Side-chain requirements for a nanobody against an acidic helical surface

A surface rich in carboxylates and amides is well served by water, and a protein that covers it must compensate for the hydration it displaces. The target here, a ferredoxin from Oxalobacteraceae, poses this problem at a helical site where glutamate, aspartate and glutamine mingle with a few nonpolar residues. The binder is a nanobody, and each candidate is made from, and compared with, the best design so far, called the incumbent. All structures and outcomes are computed from models of the interface, and none is measured.

Target sequence: MQATQLRDRFNQVEQCIDNAAQMCEMSSDVPDRLRTCLTELEQESDHAIQAAEQGQAQEQIRQCVSKLEKIGDRAMQACSQSDYIDVQLQNAVRQARKAISSLKQQLH

Starting nanobody: QLQLVESGGGLVQAGGSMRLSCAASGTIDSYAMGWHRQAPGKQRELVAKIYRDITSYDDSVKGRFTISRDNTKNTVYLQMNSLKVEDTAVYYCAASTRVLSPPLYWGQGTQVTVSS

In silico complex, binder last:
């Protein structure tokens, strides 16, 4: 996979995470678990982009994406465990998880 | 260190419009930029935030306020339309490294007073 294509895919993932984070910040009824997951997604997305920009080995990139996937799964679980979360926030979390899954498949 | 300076505040009648500016001393491309306000006796609250091209607003200002940025001028704007007396506050510009991170840099604030 070309480095520019990988960077573009990480940027797409980051945009989805940033959108979910903004909806979370403006929502009044966000469970602490979901807020924590979104904070972790922002942090780990930064780490993954740095690893890709530094030219780290593909296995290290796959480990970063696997970590993002695990955090995304926890975010989805937090959404399903609460009935009151804004639909737009739930959709944004789903889109972020979907973007991570797509990136993971492209690294095979 | 990033310095932020707000301008454009003042007195305006209810129903009127006002544009606030936030001039930054350096590049703002990588920051999430926000406007906060503090009314007398109340806690400071986030009003609007922009990160890259994604904007968000508090429900009390949606449809009336617009945040924007000009990265070539290192400036963030808040266009405030259909102003209400309850919009009276000191408005602060803020910058943070991530959307959910607390602001690292604050401006000094600019007073907005909406009279009926």
């Amino acid at each position: 996979m070309q480095a520019t294509q990988l960077r573009d895919r990480f940027n797409q993932v980051e945009q989805c995470i940033d959108n979910a984070a903004q909806m979370c910040e403006m929502s009044s009824d966000v469970p602490d678990r979901l807020r924590t997951c979104l904070t972790e997604l922002e942090q780990e997305s930064d780490h993954a982009i740095q690893a890709a920009e530094q030219g780290q080995a593909q296995e290290q990139i796959r480990q970063c994406v696997s970590k993002l996937e695990k955090i995304g799964d926890r975010a989805m679980q937090a959404c399903s465990q609460s009935d009151y979360i804004d639909v737009q926030l739930q959709n944004a979390v789903r889109q972020a998880r979907k973007a991570i899954s797509s990136l993971k498949q492209q690294l095979h | 260190q990033l310095q932020l300076v707000e301008s454009g505040g003042g007195l305006v009648q209810a129903g009127g419009s006002m544009r606030l500016s936030c001039a930054a001393s350096g590049t703002i491309d990588s920051y999430a930029m926000g406007w906060h306000r503090q009314a007398p006796g109340k806690q400071r609250e986030l009003v609007a935030k922009i990160y890259r091209d994604i904007t968000s607003y508090d429900d009390s200002v949606k449809g009336r306020f617009t945040i924007s940025r000009d990265n070539t001028k290192n400036t963030v704007y808040l266009q405030m339309n259909s102003l209400k007396v309850e919009d009276t506050a000191v408005y602060y510009c803020a910058a943070s490294t991530r959307v959910l991170s607390p602001p690292l840099y604050w401006g000094q604030g600019t007073q907005v007073t909406v009279s009926s």

Numbering is sequential along each chain and follows no antibody convention. All replacements are in the binder, whose variable loops are CDR1, CDR2 and CDR3.

In the tyrosine 57 to valine variant, predicted recognition of the target is better. Both side chains at this CDR2 position only graze the target's Met26, so the contacts do not explain the gain. This candidate becomes the incumbent.

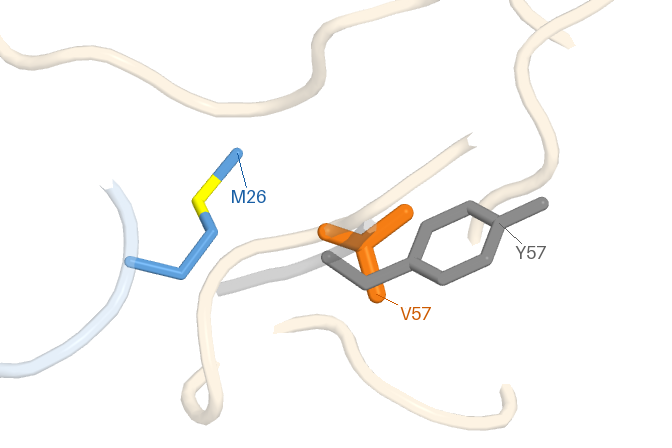
Tyrosine 57 to valine beside Met26, with the old side chain gray, the new one orange and the target blue. The close-ups each come from a single predicted structure, whose polar contacts are dashed; the text counts only contacts that most of the models share.

The binder is next altered by isoleucine 54 to valine and arginine 98 to glycine. Its modelled grip is greatly loosened, and no reliable pose emerges. In the incumbent, Ile54 of CDR2 lies against the target's Asp18, Asn19 and Gln22, while Arg98 of CDR3 rests on Glu42 and Gln43 and forms a salt bridge with Asp46. Both replacements remove packing surface, and their effects cannot be separated. Neither is kept.

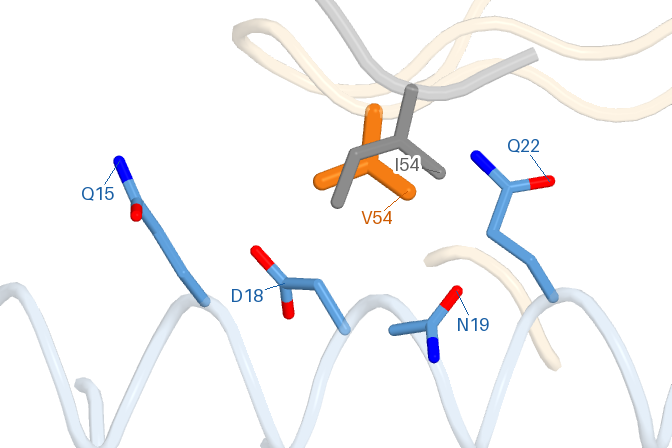
Isoleucine 54 to valine, with target residues Gln15, Asp18, Asn19 and Gln22.

Carrying arginine 98 to phenylalanine alone, the binder is predicted to bind far worse than the incumbent and cannot be placed with confidence. A neutral ring cannot reproduce the salt bridge to the target's Asp46, which may matter in this sequence background. The incumbent stands.

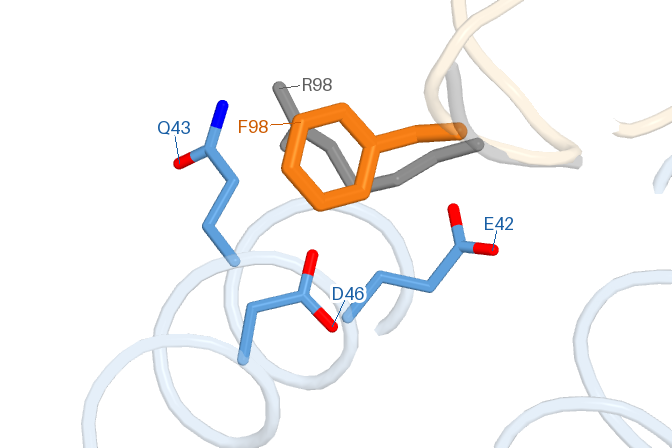
Arginine 98 to phenylalanine, laid onto the earlier pose, with target residues Glu42, Gln43 and Asp46.

Changing arginine 52 to asparagine is expected to weaken binding severely. This CDR2 arginine forms salt bridges with the target's Glu14 and Asp18, whereas the candidate has no dependable bound structure. Asparagine probably lacks both the reach and the charge for these carboxylates, and arginine stays.

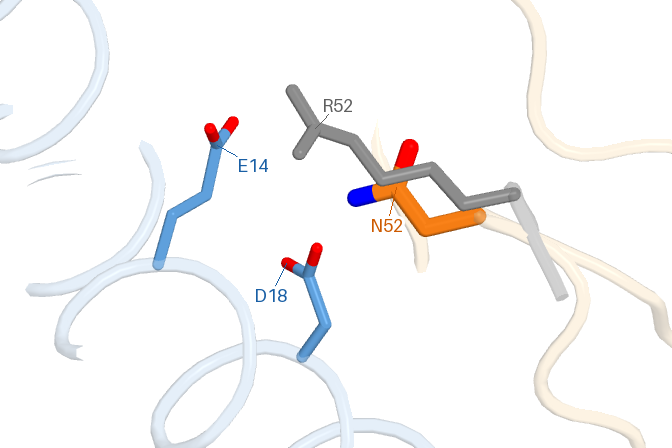
Arginine 52 to asparagine, laid onto the earlier pose, with target residues Glu14 and Asp18.

The model suggests that threonine 55 to proline leaves affinity lower than before. The CDR2 threonine only brushes the target's Gln22, but its neighbours Ile54 and Ser56 both make backbone hydrogen bonds to that residue. Proline may distort this stretch, although the candidate's pose is too uncertain to show it. Threonine is retained.

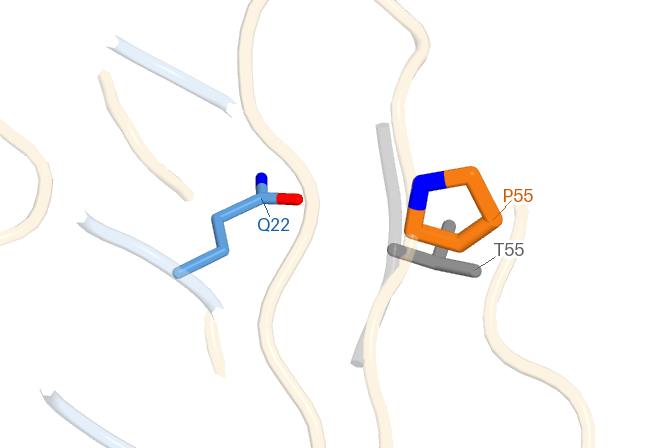
Threonine 55 to proline, with the target's Gln22.

With aspartate 29 to serine and arginine 98 to phenylalanine, the binder is predicted to grip the target far better, and both replacements are carried forward. Phe98 gives up the salt bridge but lies across the target's Glu42, Gln43 and Asp46, plausibly against their methylene groups. Position 29, in CDR1, has no persistent target contact before or after. Since the same phenylalanine fares badly alone, Ser29 makes the difference between those candidates. Removing a negative charge may ease repulsion from the acidic target or alter the loops, but the serine is never tested by itself.

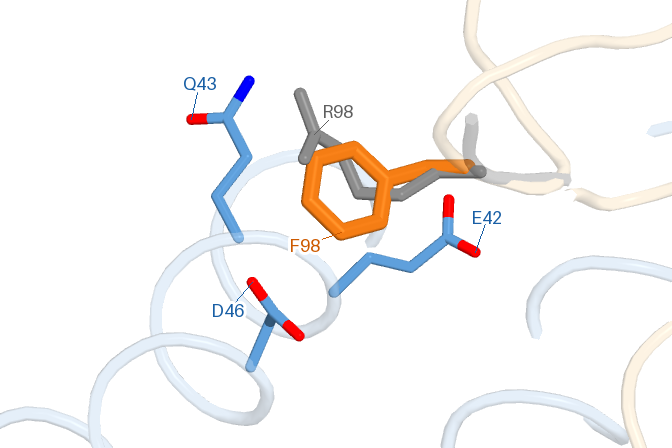
Arginine 98 to phenylalanine, with target residues Glu42, Gln43 and Asp46.

In the leucine 100 to aspartate variant, computed recognition is far poorer, with no credible pose. Leu100 of CDR3 nestles among the target's Ala21, Cys24, Glu25 and Leu38 and makes a backbone hydrogen bond to Glu42. Aspartate would presumably bury a charge in a largely nonpolar patch bordered by like charges. Leucine remains.

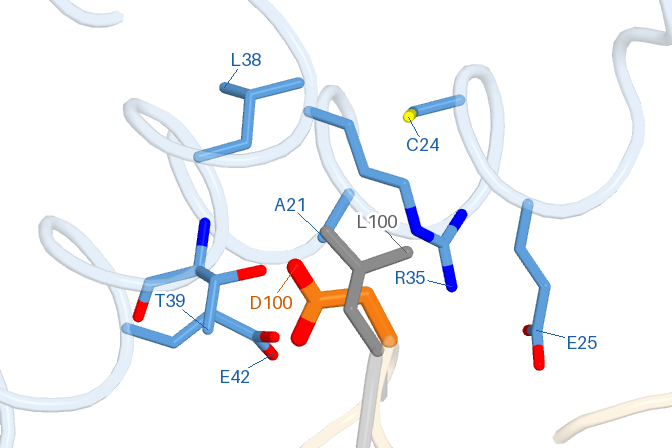
Leucine 100 to aspartate, laid onto the earlier pose, with target residues including Ala21, Cys24, Glu25, Leu38 and Glu42.

Returning valine 57 to tyrosine keeps the modelled grip about as it was. Either residue scarcely reaches the target's Met26, and a new contact between the binder's Ile54 and the target's Gln15 brings no evident benefit. Valine is kept, though its earlier advantage appears to depend on the surrounding sequence.

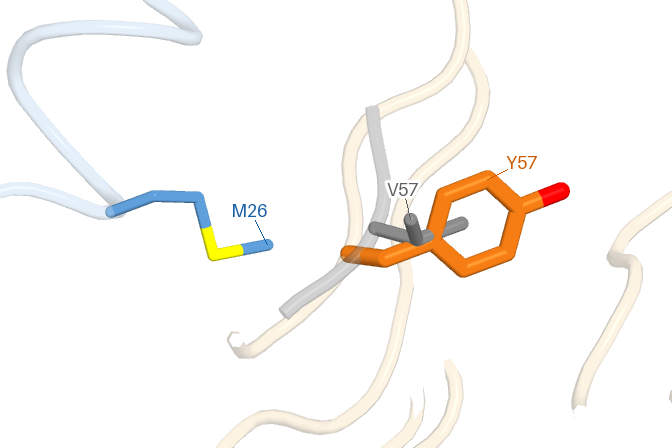
Valine 57 to tyrosine, with the target's Met26.

Carrying tyrosine 51 to histidine and valine 99 to tyrosine, the binder is predicted to bind far worse than the incumbent. Tyr51 of CDR2 leans on the target's Asp18, while Val99 of CDR3 fits against Ala21, Gln22 and Glu25 and makes a backbone hydrogen bond to Glu42. The candidate has no trustworthy pose. Crowding at position 99 is plausible, but either replacement could be responsible, and both are dropped.

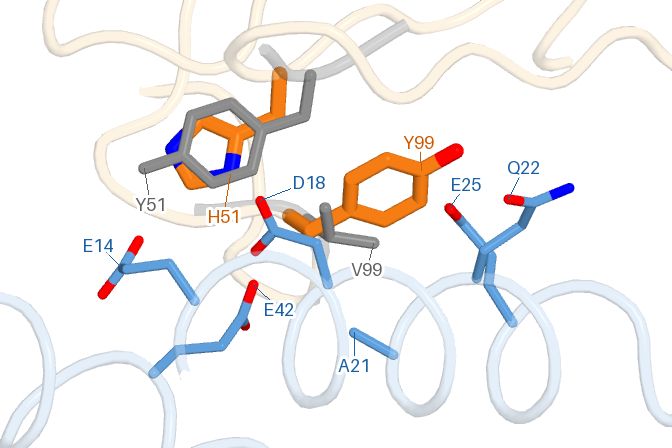
Tyrosine 51 to histidine and valine 99 to tyrosine, with target residues Glu14, Asp18, Ala21, Gln22, Glu25 and Glu42.

On its own, valine 99 to histidine is expected to weaken binding greatly, and it is not adopted. No well-defined arrangement takes the place of valine's fit around the target's Ala21. Both candidates with a ring at this position thus fare badly, which suggests a space suited to a compact aliphatic group.

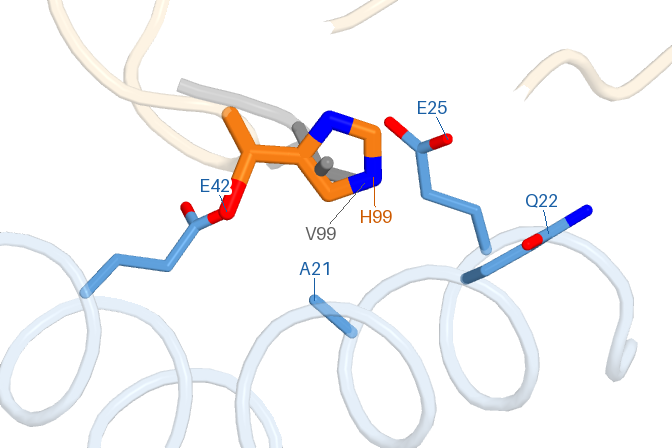
Valine 99 to histidine, with target residues Ala21, Gln22, Glu25 and Glu42.

The model suggests that valine 57 to tyrosine together with threonine 97 to proline leaves affinity far lower, so the incumbent stands. Position 57 still grazes the target's Met26, and neither residue at 97 engages the target steadily. The binder's Ile54 gains contact with Gln15, while its Val99 loses contact with Glu25. Because the tyrosine alone is neutral in this background, proline is the likely cause, perhaps by constraining CDR3 just ahead of its contact residues.

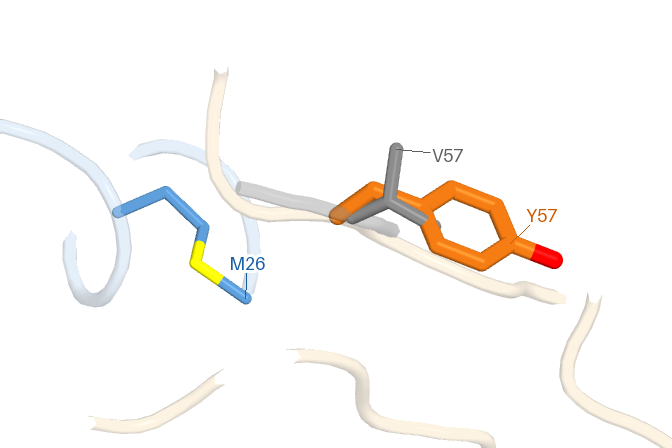
Valine 57 to tyrosine, shown beside the target's Met26.

With arginine 52 to leucine, the binder grips the target far worse in the prediction and finds no convincing pose. Leucine offers hydrocarbon but cannot form salt bridges with the target's Glu14 and Asp18. As polar and nonpolar neutral replacements both fail, the long, positively charged side chain seems to be what matters, and it is retained.

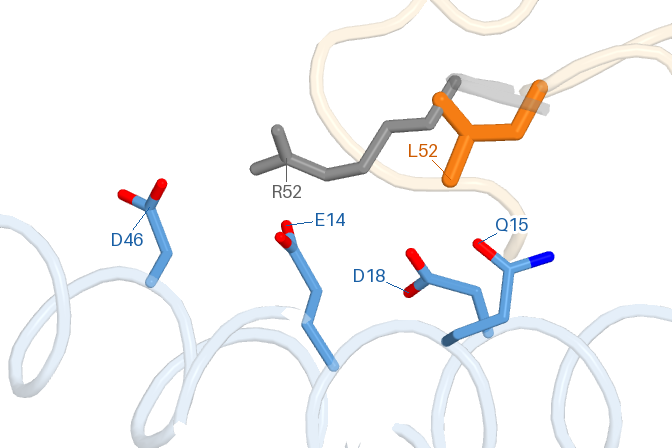
Arginine 52 to leucine, with target residues Glu14, Gln15, Asp18 and Asp46.

In the tyrosine 51 to arginine variant, predicted recognition is better. Where tyrosine simply rests on the target's Asp18, arginine forms salt bridges with both Glu14 and Asp18, joining the binder's Arg52. The added charge pairing apparently outweighs a lost contact between the binder's Val99 and the target's Glu25. This candidate becomes the incumbent.

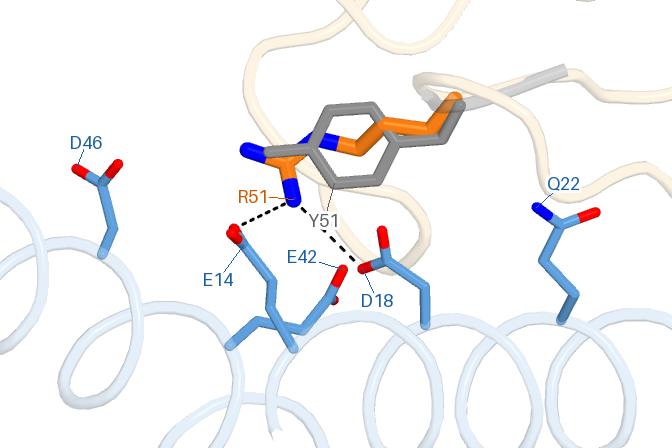
Tyrosine 51 to arginine, with target residues Glu14, Asp18, Gln22, Glu42 and Asp46.

The new incumbent is altered by valine 57 to tyrosine, and its computed grip is essentially unchanged. Contact with the target's Met26 is marginal for both side chains, as befits a position at the rim of the interface. Valine stays.

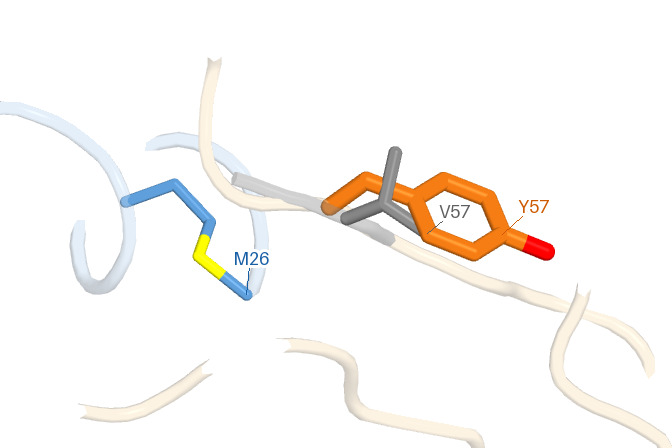
Valine 57 to tyrosine, with Met26 of the target.

Carrying isoleucine 54 to proline and serine 56 to threonine, the binder is predicted to bind far worse than the incumbent. Ile54 covers the target's Gln15, Asp18, Asn19 and Gln22, and Ser56 meets Gln22 and Met26. Both make backbone hydrogen bonds to Gln22, and serine adds a side-chain bond. Neither new residue holds a steady contact, and the damage spreads: the binder's Lys49 loses its packing against Glu25, and its Arg51 the salt bridge to Asp18. CDR2 seems to be displaced, though neither replacement can be singled out, and both are discarded.

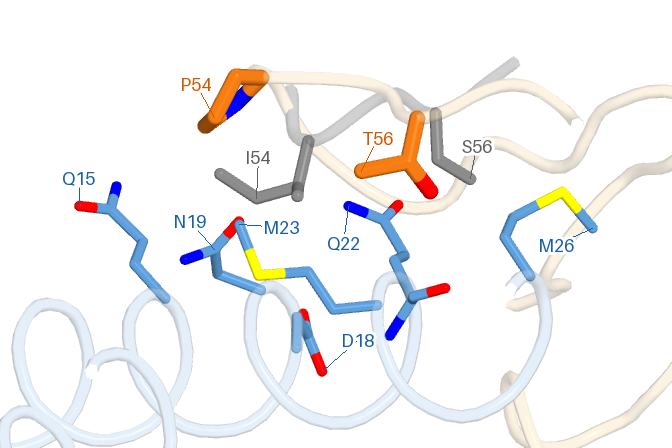
Isoleucine 54 to proline and serine 56 to threonine, with target residues Gln15, Asp18, Asn19, Gln22, Met23 and Met26.

Combining aspartate 58 to tyrosine with phenylalanine 98 to tryptophan is expected to weaken binding. Position 58, in CDR2, only skims the target's Met26 in either form. Trp98 still lies on the target's Glu42 and Gln43, but exchanges packing against Asp46 for a hydrogen bond. That may be a poor trade at a hydrated carboxylate, although the tyrosine could equally be at fault. Neither is kept.

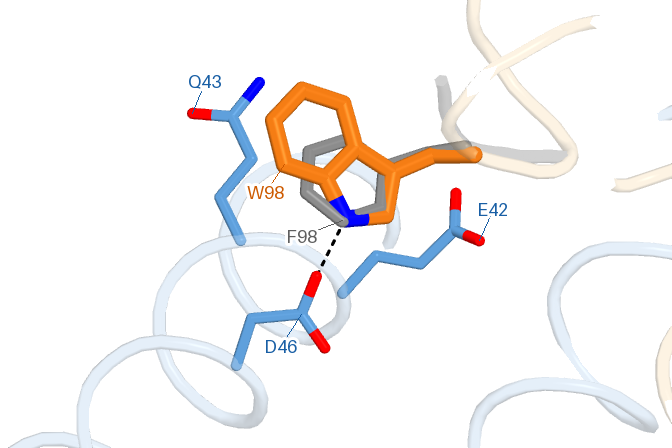
Phenylalanine 98 to tryptophan, with target residues Glu42, Gln43 and Asp46.

The model suggests that lysine 49 to histidine with serine 56 to glutamine leaves affinity far lower than before. Lys49 of CDR2 forms a salt bridge with the target's Glu25, whereas the shorter, mostly neutral histidine only brushes Gln22, Glu25 and Met26. Gln56 preserves serine's packing and backbone hydrogen bond but loses the side-chain bond to the target's Gln22. Either loss could contribute, and the incumbent stands.

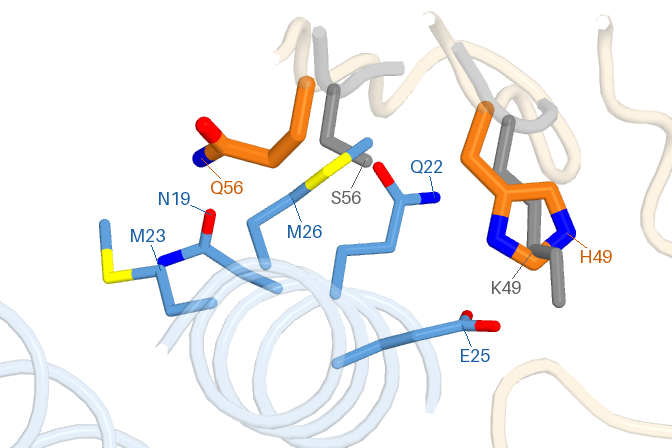
Lysine 49 to histidine and serine 56 to glutamine, with target residues Asn19, Gln22, Met23, Glu25 and Met26.

The best design overall carries aspartate 29 to serine, tyrosine 51 to arginine, tyrosine 57 to valine and arginine 98 to phenylalanine. Its interface is modelled with confidence, and it is predicted to bind far better than the starting nanobody.

Final sequence: QLQLVESGGGLVQAGGSMRLSCAASGTISSYAMGWHRQAPGKQRELVAKIRRDITSVDDSVKGRFTISRDNTKNTVYLQMNSLKVEDTAVYYCAASTFVLSPPLYWGQGTQVTVSS

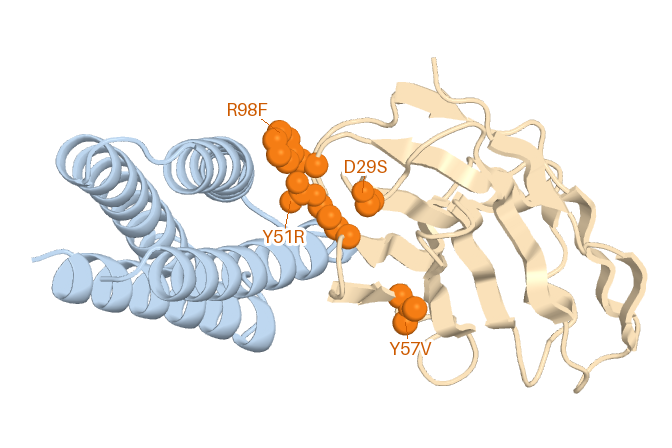
The final complex, with the target pale blue, the binder pale orange and side chains that differ from the start as orange spheres.

The predictions favor a binder that meets this target through CDR2 and CDR3. In CDR2 they favor arginines at 51 and 52 facing the target's Glu14 and Asp18. On the less direct evidence of paired replacements, they also favor Lys49 opposite the target's Glu25, and a branched Ile54 and small, hydrogen-bonding Ser56 around its Gln22. In CDR3 they favor nonpolar side chains: a compact valine at 99 and leucine at 100 on the patch around the target's Ala21, both with backbone hydrogen bonds to its Glu42. Phenylalanine at 98 is favored only in company with serine at 29, and once both are present, position 57 accepts valine or tyrosine.

The changes to avoid are a neutral residue at 52, a ring at 99, a carboxylate at 100 and, probably, proline in or beside either contact segment. The preferred surface pairs positive charge with the target's Glu14, Asp18 and Glu25 while keeping hydrocarbon against its nonpolar patch.